# Designing a minibinder for a Victivallis DUF86 protein

The target is a DUF86 domain-containing protein from Victivallis.

Target sequence: MNHILERIGEIDESLNVPFEEYSGNKDKQAALFAHLVIIGEAAGRLSRELRDKYSEVSWKNAVGPRNILVHDYVRVDYEVLWETAMNDLPVLKKQIQKILEDISEK

Starting binder: SPMDERIRRLLRTFLRIFEAVKEGAESMLREDPGGPDAEALREIIESAEDNLRIARGIIEALA

Structure prediction before any mutation:
């Protein structure tokens, strides 16, 4: 969990610009995507650890055949990434901080 | 349990992040499907799909 908080801090620093600067800057858009991928990977590792704690289900098929997504009109652009970063990362930060606080209380 | 509820809410936030990563990778792949990044983007999409499945499974188990 502490690793996720550290990466959110890095995103906060890289996203400290007006939306108009972000929307017109391909390098900042690519950087935001890369940061969200890193956060997603850390969240994925944590989710697998949580699955082991709560799991009584076999995950043998978790590495099933890879699916090639053939979706016709999913328009995911820089605005969706921006909204996720602005709306969801502050919430994630608070959720993790609260869980860490509850765990450290003995 | 209060901890179970916190974990369930955390995982719902993860779902939004996994969806955004998947959609971003899909959009980039659609822009340049034969490009040098296509394989990496495909792996990112598959990883995001696996993470969505796992997170949804845990949320259901905690419901």
């Amino acid at each position: 969990m502490n690793h996720i908080l550290e990466r959110i801090g890095e995103i906060d620093e890289s996203l400290n610009v007006p939306f108009e600067e972000y929307s017109g800057n391909k390098d900042k858009q690519a950087a935001l995507f890369a940061h969200l991928v890193i956060i997603g990977e850390a969240a994925g590792r944590l989710s697998r650890e949580l699955r082991d704690k709560y799991s009584e289900v076999s995950w043998k098929n978790a590495v099933g055949p890879r699916n090639i997504l053939v979706h016709d009109y999913v328009r995911v652009d820089y605005e969706v990434l921006w909204e996720t970063a602005m709306n969801d990362l502050p919430v994630l930060k608070k959720q993790i901080q609260k869980i860490l606080e509850d765990i450290s209380e003995k | 349990s209060p901890m179970d509820e916190r974990i369930r809410r955390l995982l719902r936030t993860f779902l939004r992040i996994f969806e955004a990563v998947k959609e971003g990778a899909e959009s980039m792949l659609r822009e340049d499907p034969g490009g040098p990044d296509a394989e990496a983007l495909r792996e990112i999409i598959e990883s995001a799909e696996d993470n969505l499945r796992i997170a949804r499974g845990i949320i259901e188990a905690l419901a």

All structures and binding outcomes here are computer predictions, not measurements.

## The middle of the binding face

Q: How do the binder changes Leu10Ile, Phe18Ala and Asn51Ile affect predicted affinity?

A: They probably lower it sharply, and no reliable complex emerges. In the starting design, our baseline, Leu10 meets target Ile99, Phe18 covers target Gly40, Ala43 and Gly44, and Asn51 hydrogen-bonds to target Arg48. Alanine may leave that shallow patch uncovered, and isoleucine's side chain cannot hydrogen-bond.

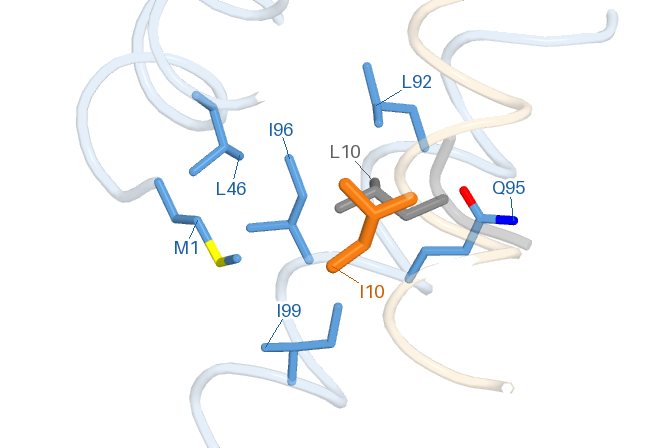
Leu10Ile on the earlier pose near target Leu46 and Ile99, with old side chains gray, new ones orange and target residues blue. Dashes in these pictures mark polar contacts in a single prediction; the text follows the consensus of the predictions, so the two can differ.

Q: Is the Leu11Met, Thr13Asn, Asn51Tyr variant a weaker or stronger predicted partner?

A: Much weaker, it appears, with no convincing pose. Binder Leu11 only grazes the target, but Thr13 touches target Leu92 and hydrogen-bonds to target Gln95. Asparagine lacks threonine's methyl group, and tyrosine may be too large to reproduce Asn51's bond to target Arg48.

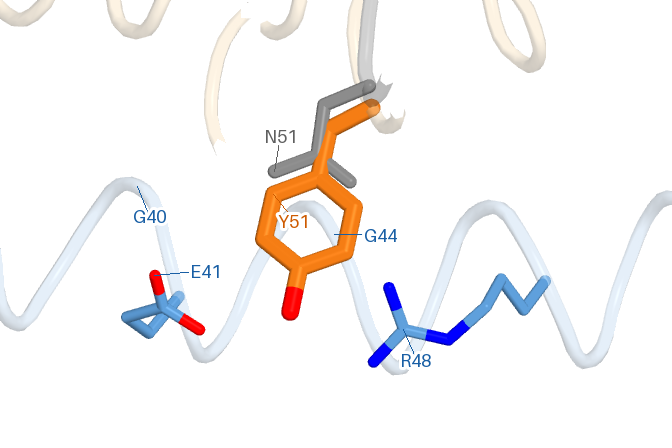
Asn51Tyr on the earlier pose near target Glu41, Gly44 and Arg48.

Q: Is the Ile17Asn, Glu26Trp, Glu49Thr variant predicted to bind worse than the baseline?

A: Yes, far worse, and its placement is uncertain. Of these binder residues, only Ile17 has a steady contact, with target Ile39. A polar amide on that hydrophobic spot is the likeliest cause, though the changes are not tested separately.

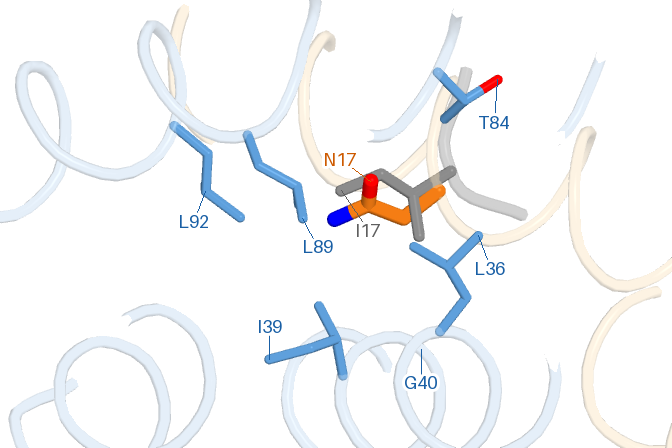
Ile17Asn on the earlier pose near target Leu36, Ile39 and Leu92.

## Helix 1 and the flanking contacts

Q: Do Arg9Gln, Arg30Gly and Glu46Asp leave predicted affinity intact?

A: Predicted affinity actually increases, and all three enter the baseline. Binder Gln9 keeps the backbone hydrogen bond to target Gln95, Gly30 brushes target Tyr73, and Met3 now reaches target Ile99. However, the shorter Asp46 loses the salt bridge to target Arg66, so the contacts do not clearly explain the gain.

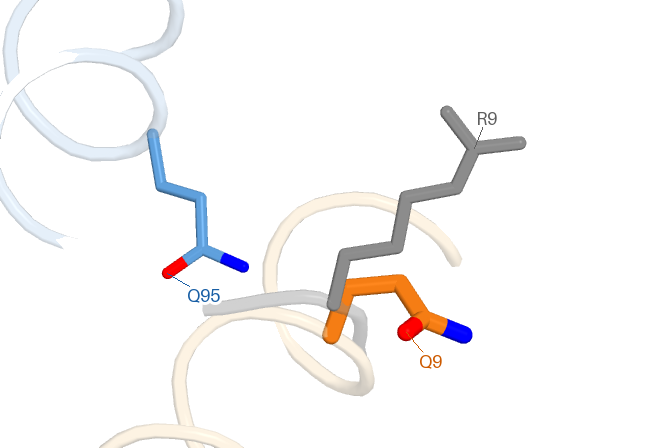
Arg9Gln beside target Gln95.

Q: Would Leu10Met, Gly24Val, Asp37Met and Gly57Glu be a predicted gain or loss for binding?

A: A gain, and all four carry forward. Binder Met10 keeps target Ile99 and adds Met1, Leu46 and Gln95. Where glycine hardly reached the target, Val24 nestles against its Phe33, Asp77, Val80 and Leu81. Binder Met37 makes no lasting contact, and Glu57 only skims target Arg51 and Trp59. Fuller hydrophobic packing at positions 10 and 24 plausibly explains the result.

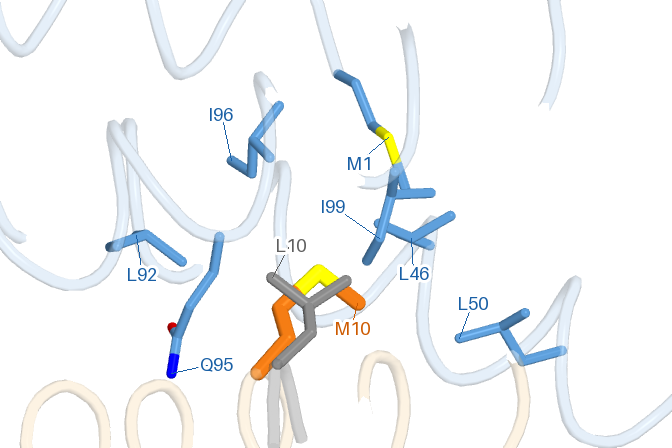
Leu10Met among target Met1, Leu46, Gln95 and Ile99.

Q: Which word fits the predicted binding of the Ile7Trp, Thr13Met, Ile44Phe variant: stronger or weaker?

A: Weaker, by a wide margin, and the model cannot settle on a pose. In the baseline, Ile7 meets target Leu50, Ile44 meets target Phe33 and Val37, and Thr13 hydrogen-bonds to target Gln95. Larger side chains may crowd these sites, and methionine also gives up the hydroxyl.

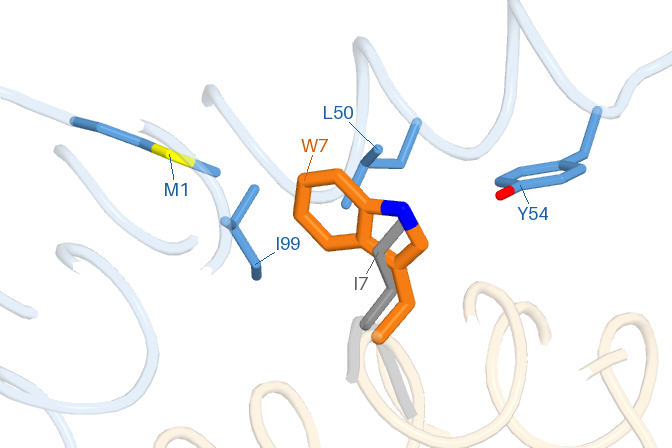
Ile7Trp on the earlier pose near target Leu50, Tyr54 and Ile99.

## The helix ends and nearby pockets

Q: How do Arg6Leu, Glu23Arg and Ile58Leu change predicted affinity?

A: They probably leave it about unchanged, so the baseline stays. Binder Leu6 still touches target Lys98 and Ile99, shedding both a salt bridge to Asp102 and a like-charge pairing with Lys98, effects that may cancel. Binder Arg23 trades a hydrogen bond to target Tyr73 for contact with Val80. Binder Leu58 keeps target Ser47, Leu50 and Arg51 but loses Trp59.

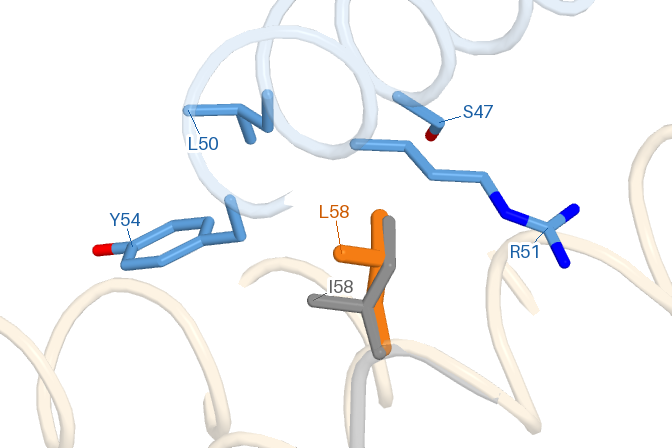
Ile58Leu near target Ser47, Leu50 and Arg51, with the old binder laid onto the new pose.

Q: Is the Met10Arg, Phe18Tyr, Lys22Met, Glu23Arg variant a weaker or stronger predicted partner?

A: Far weaker, it appears, with no trustworthy arrangement. Glu23Arg is tolerated in the previous step, and binder Lys22 is peripheral. Suspicion falls on Arg10, which puts charge into a largely hydrophobic pocket, and Tyr18, whose hydroxyl may not fit against target Gly40 and Ala43.

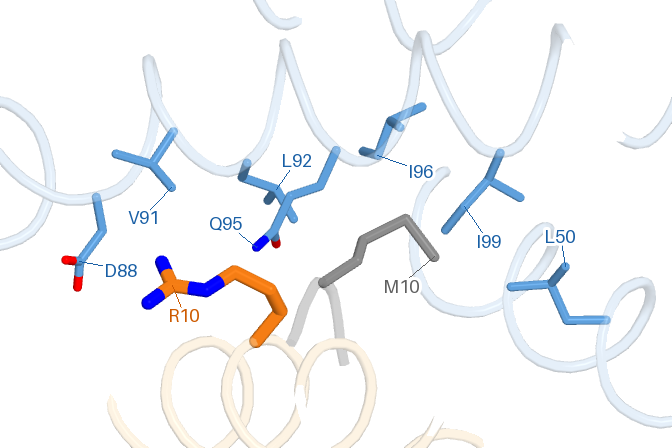
Met10Arg near target Leu92, Gln95 and Ile99.

Q: Is the Arg6Glu, Ala25Ile, Glu57Tyr variant predicted to bind worse than the baseline?

A: Yes, much worse, and no dependable pose forms. Binder Glu6 could face repulsion from target Asp102, Arg6's salt-bridge partner. Isoleucine may also be too bulky where binder Ala25 meets target Phe33. Binder Glu57 has only glancing contacts to lose.

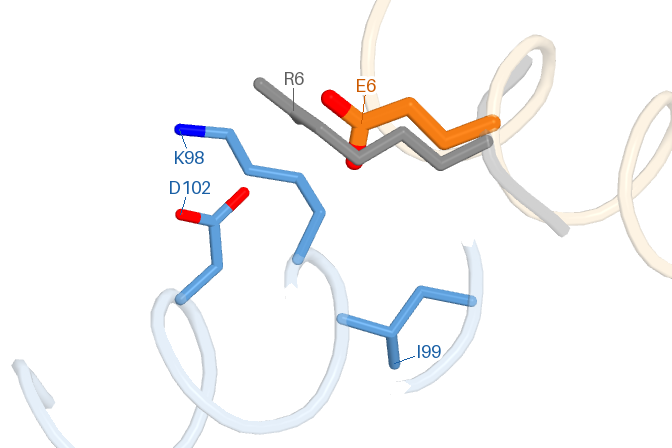
Arg6Glu on the earlier pose near target Lys98, Ile99 and Asp102.

Q: Do Arg12Glu, Ala61Val and Ala63Gln leave predicted affinity intact?

A: Predicted affinity in fact rises, and the baseline takes all three. Binder positions 12 and 63 have no steady contact before or after. At position 61, near the end of helix 2, contact shifts from target Trp59 to Val57. Valine offers more hydrophobic surface, but this shift is a thin explanation for the gain.

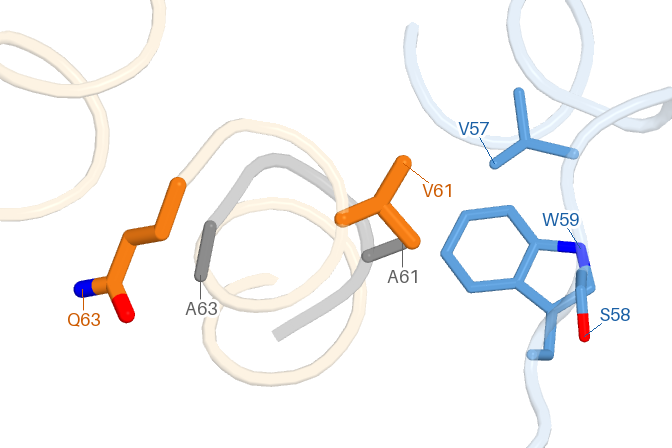
Ala61Val and Ala63Gln with target Val57, Ser58 and Trp59.

Q: Would Ile7Gln, Glu43Arg and Leu52Ile be a predicted gain or loss for binding?

A: A large loss, leaving the complex poorly defined. Binder Ile7 rests on target Leu50, while Glu43 and Leu52 have no regular target partner. The old contacts cannot settle the cause, which could lie at the interface or within the binder's own fold.

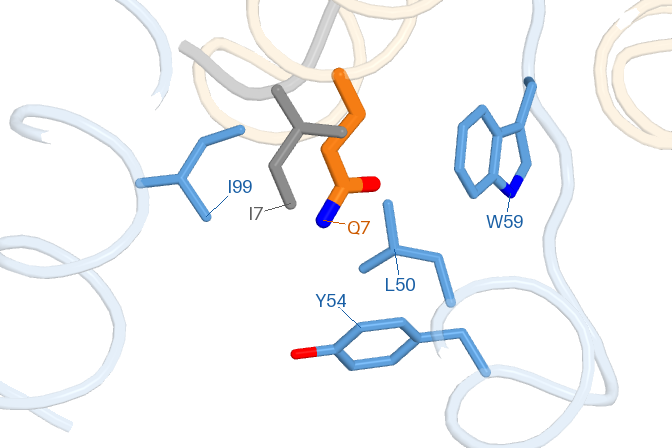
Ile7Gln near target Leu50, Tyr54 and Trp59.

Q: Which word fits the predicted binding of the Arg6Glu, Gln9Glu, Met10Arg, Ser47Ala variant: stronger or weaker?

A: Much weaker, with no credible docking. Arg6Glu and Met10Arg each recur from an earlier large loss, consistent with poorly placed charges near target Asp102 and Ile99. Alanine also removes binder Ser47's hydrogen bond to target Glu41. Binder Gln9 bonds through a backbone interaction, so its replacement may matter less.

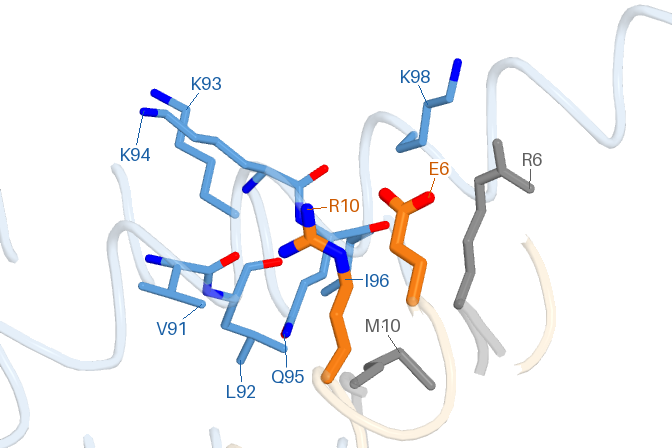
Met10Arg and Arg6Glu on the earlier pose near target Leu92, Gln95 and Lys98.

## Around target Leu50, Trp59 and Tyr73

Q: How do Arg6Leu, Ala48Asn and Ile58Leu change predicted affinity?

A: They probably make little difference and are not kept. Binder Leu6 again holds target Lys98 and Ile99 without the salt bridge. Binder Asn48 just reaches target Glu41, and Leu58 retains most of isoleucine's contacts but loses target Tyr54. Elsewhere, binder Glu26 loses its hydrogen bond to target His71.

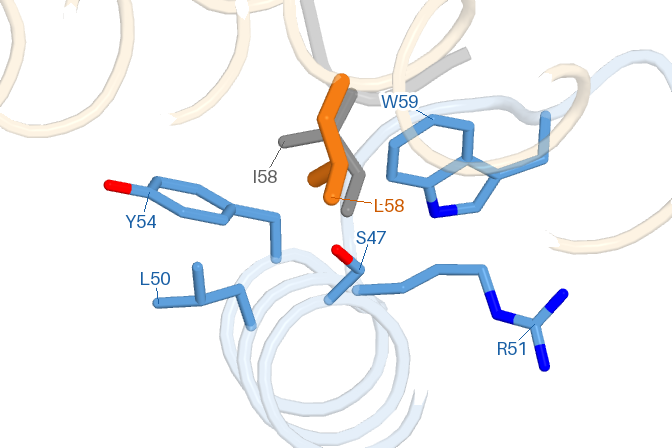
Ile58Leu among target Ser47, Leu50, Arg51, Tyr54 and Trp59.

Q: Is the Arg6Leu, Ile7Gln, Glu31Leu variant a weaker or stronger predicted partner?

A: Stronger, it appears, and it becomes the baseline. Where Glu31 only brushed target Val74, Leu31 lies against the target loop of Tyr73, Val74 and Arg75, and binder Ser27 also gains Tyr73. Binder Leu6 behaves as before, and Gln7 keeps target Leu50, so glutamine alone is unlikely to explain the earlier loss involving Ile7Gln. With Arg6Leu present in two ties, the new loop packing is a plausible but unproven source of the gain.

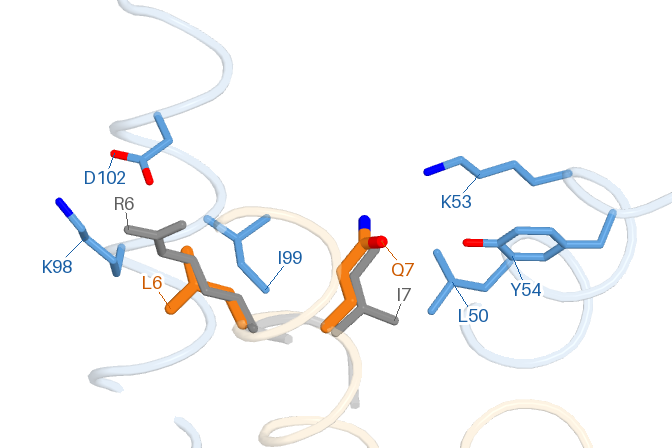
Arg6Leu and Ile7Gln near target Leu50, Lys98, Ile99 and Asp102.

Q: Is the Phe18Leu, Asp46Glu, Glu57Arg variant predicted to bind worse than the baseline?

A: Yes, far worse. Binder Leu18 keeps target Gly40 but loses Ala43, Arg57 loses target Trp59, and Glu46 finds no steady partner. Binder Ser27 and Leu31 also slip off target Tyr73. Every replacement of Phe18 accompanies a large loss, suggesting that its flat ring suits this shallow patch, although it is never changed alone.

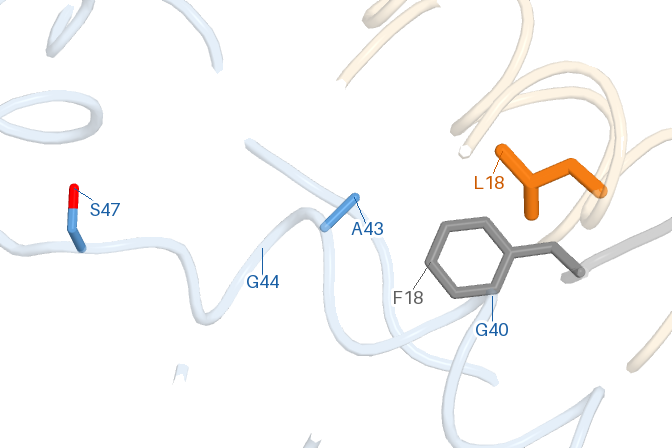
Phe18Leu over target Gly40, Ala43 and Gly44.

Q: Do Met28Arg, Arg53Glu and Ile58Leu leave predicted affinity intact?

A: Yes, it is predicted to stay about level, and the baseline stands. Binder Arg28 keeps target Phe33 and trades Val76 and Tyr78 for a salt bridge to Asp77. Binder Glu53 touches target Ala62 and removes like-charge pairings with Arg51 and Arg66, but loses a hydrogen bond to the backbone of target Lys60. Binder Leu58 adds target Trp59. These exchanges may offset one another.

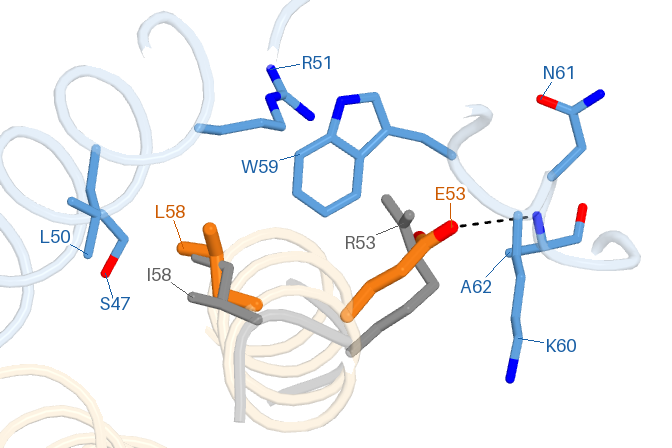
Ile58Leu and Arg53Glu near target Arg51, Trp59, Lys60 and Ala62.

## The whole interface

The best design comes from the Arg6Leu, Ile7Gln, Glu31Leu step and retains the earlier accepted changes. It is predicted to bind far better than the start, with a confidently modelled interface.

Final binder: SPMDELQRQMLETFLRIFEAVKEVAESMLGLDPGGPMAEALREIIDSAEDNLRIAREIIEVLQ

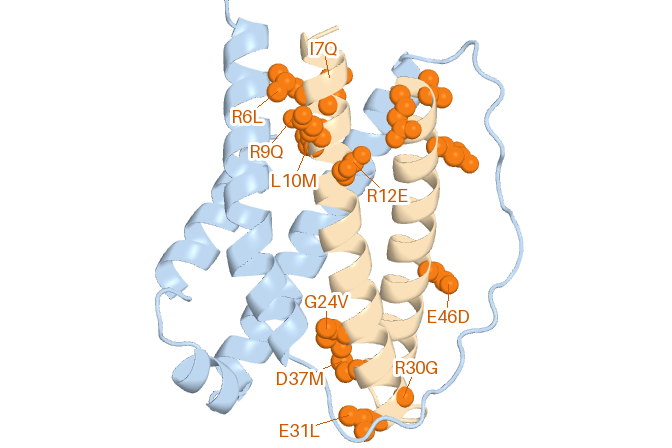
The final complex, with the target pale blue, the binder pale orange and side chains that differ from the start as orange spheres.

Because changes come in groups, the preferences at individual positions are inferences. The predictions favor a hydrophobic stripe along binder helix 1: flexible Met10 between target Leu46 and Ile99, Phe14 against target Ala43 and Leu92, Ile17 against target Ile39, and Phe18 over target Gly40. Further along, they favor compact Val24 and Ala25 at target Phe33, and Leu31 on the target's Tyr73 loop. Helix 2 adds aliphatic contacts through Ile44, Ile54, Ile58 and Val61.

They also favor keeping small hydrogen-bonding side chains at binder Thr13, Ser47 and Asn51, facing target Gln95, Glu41 and Arg48 respectively. The binder has some freedom at position 6 (arginine or leucine), 7 (isoleucine or glutamine) and 58 (isoleucine or leucine).

The predictions argue against arginine at binder position 10, glutamate at 6, a polar residue at 17, replacing Phe18, and extra bulk at 7, 25 or 44.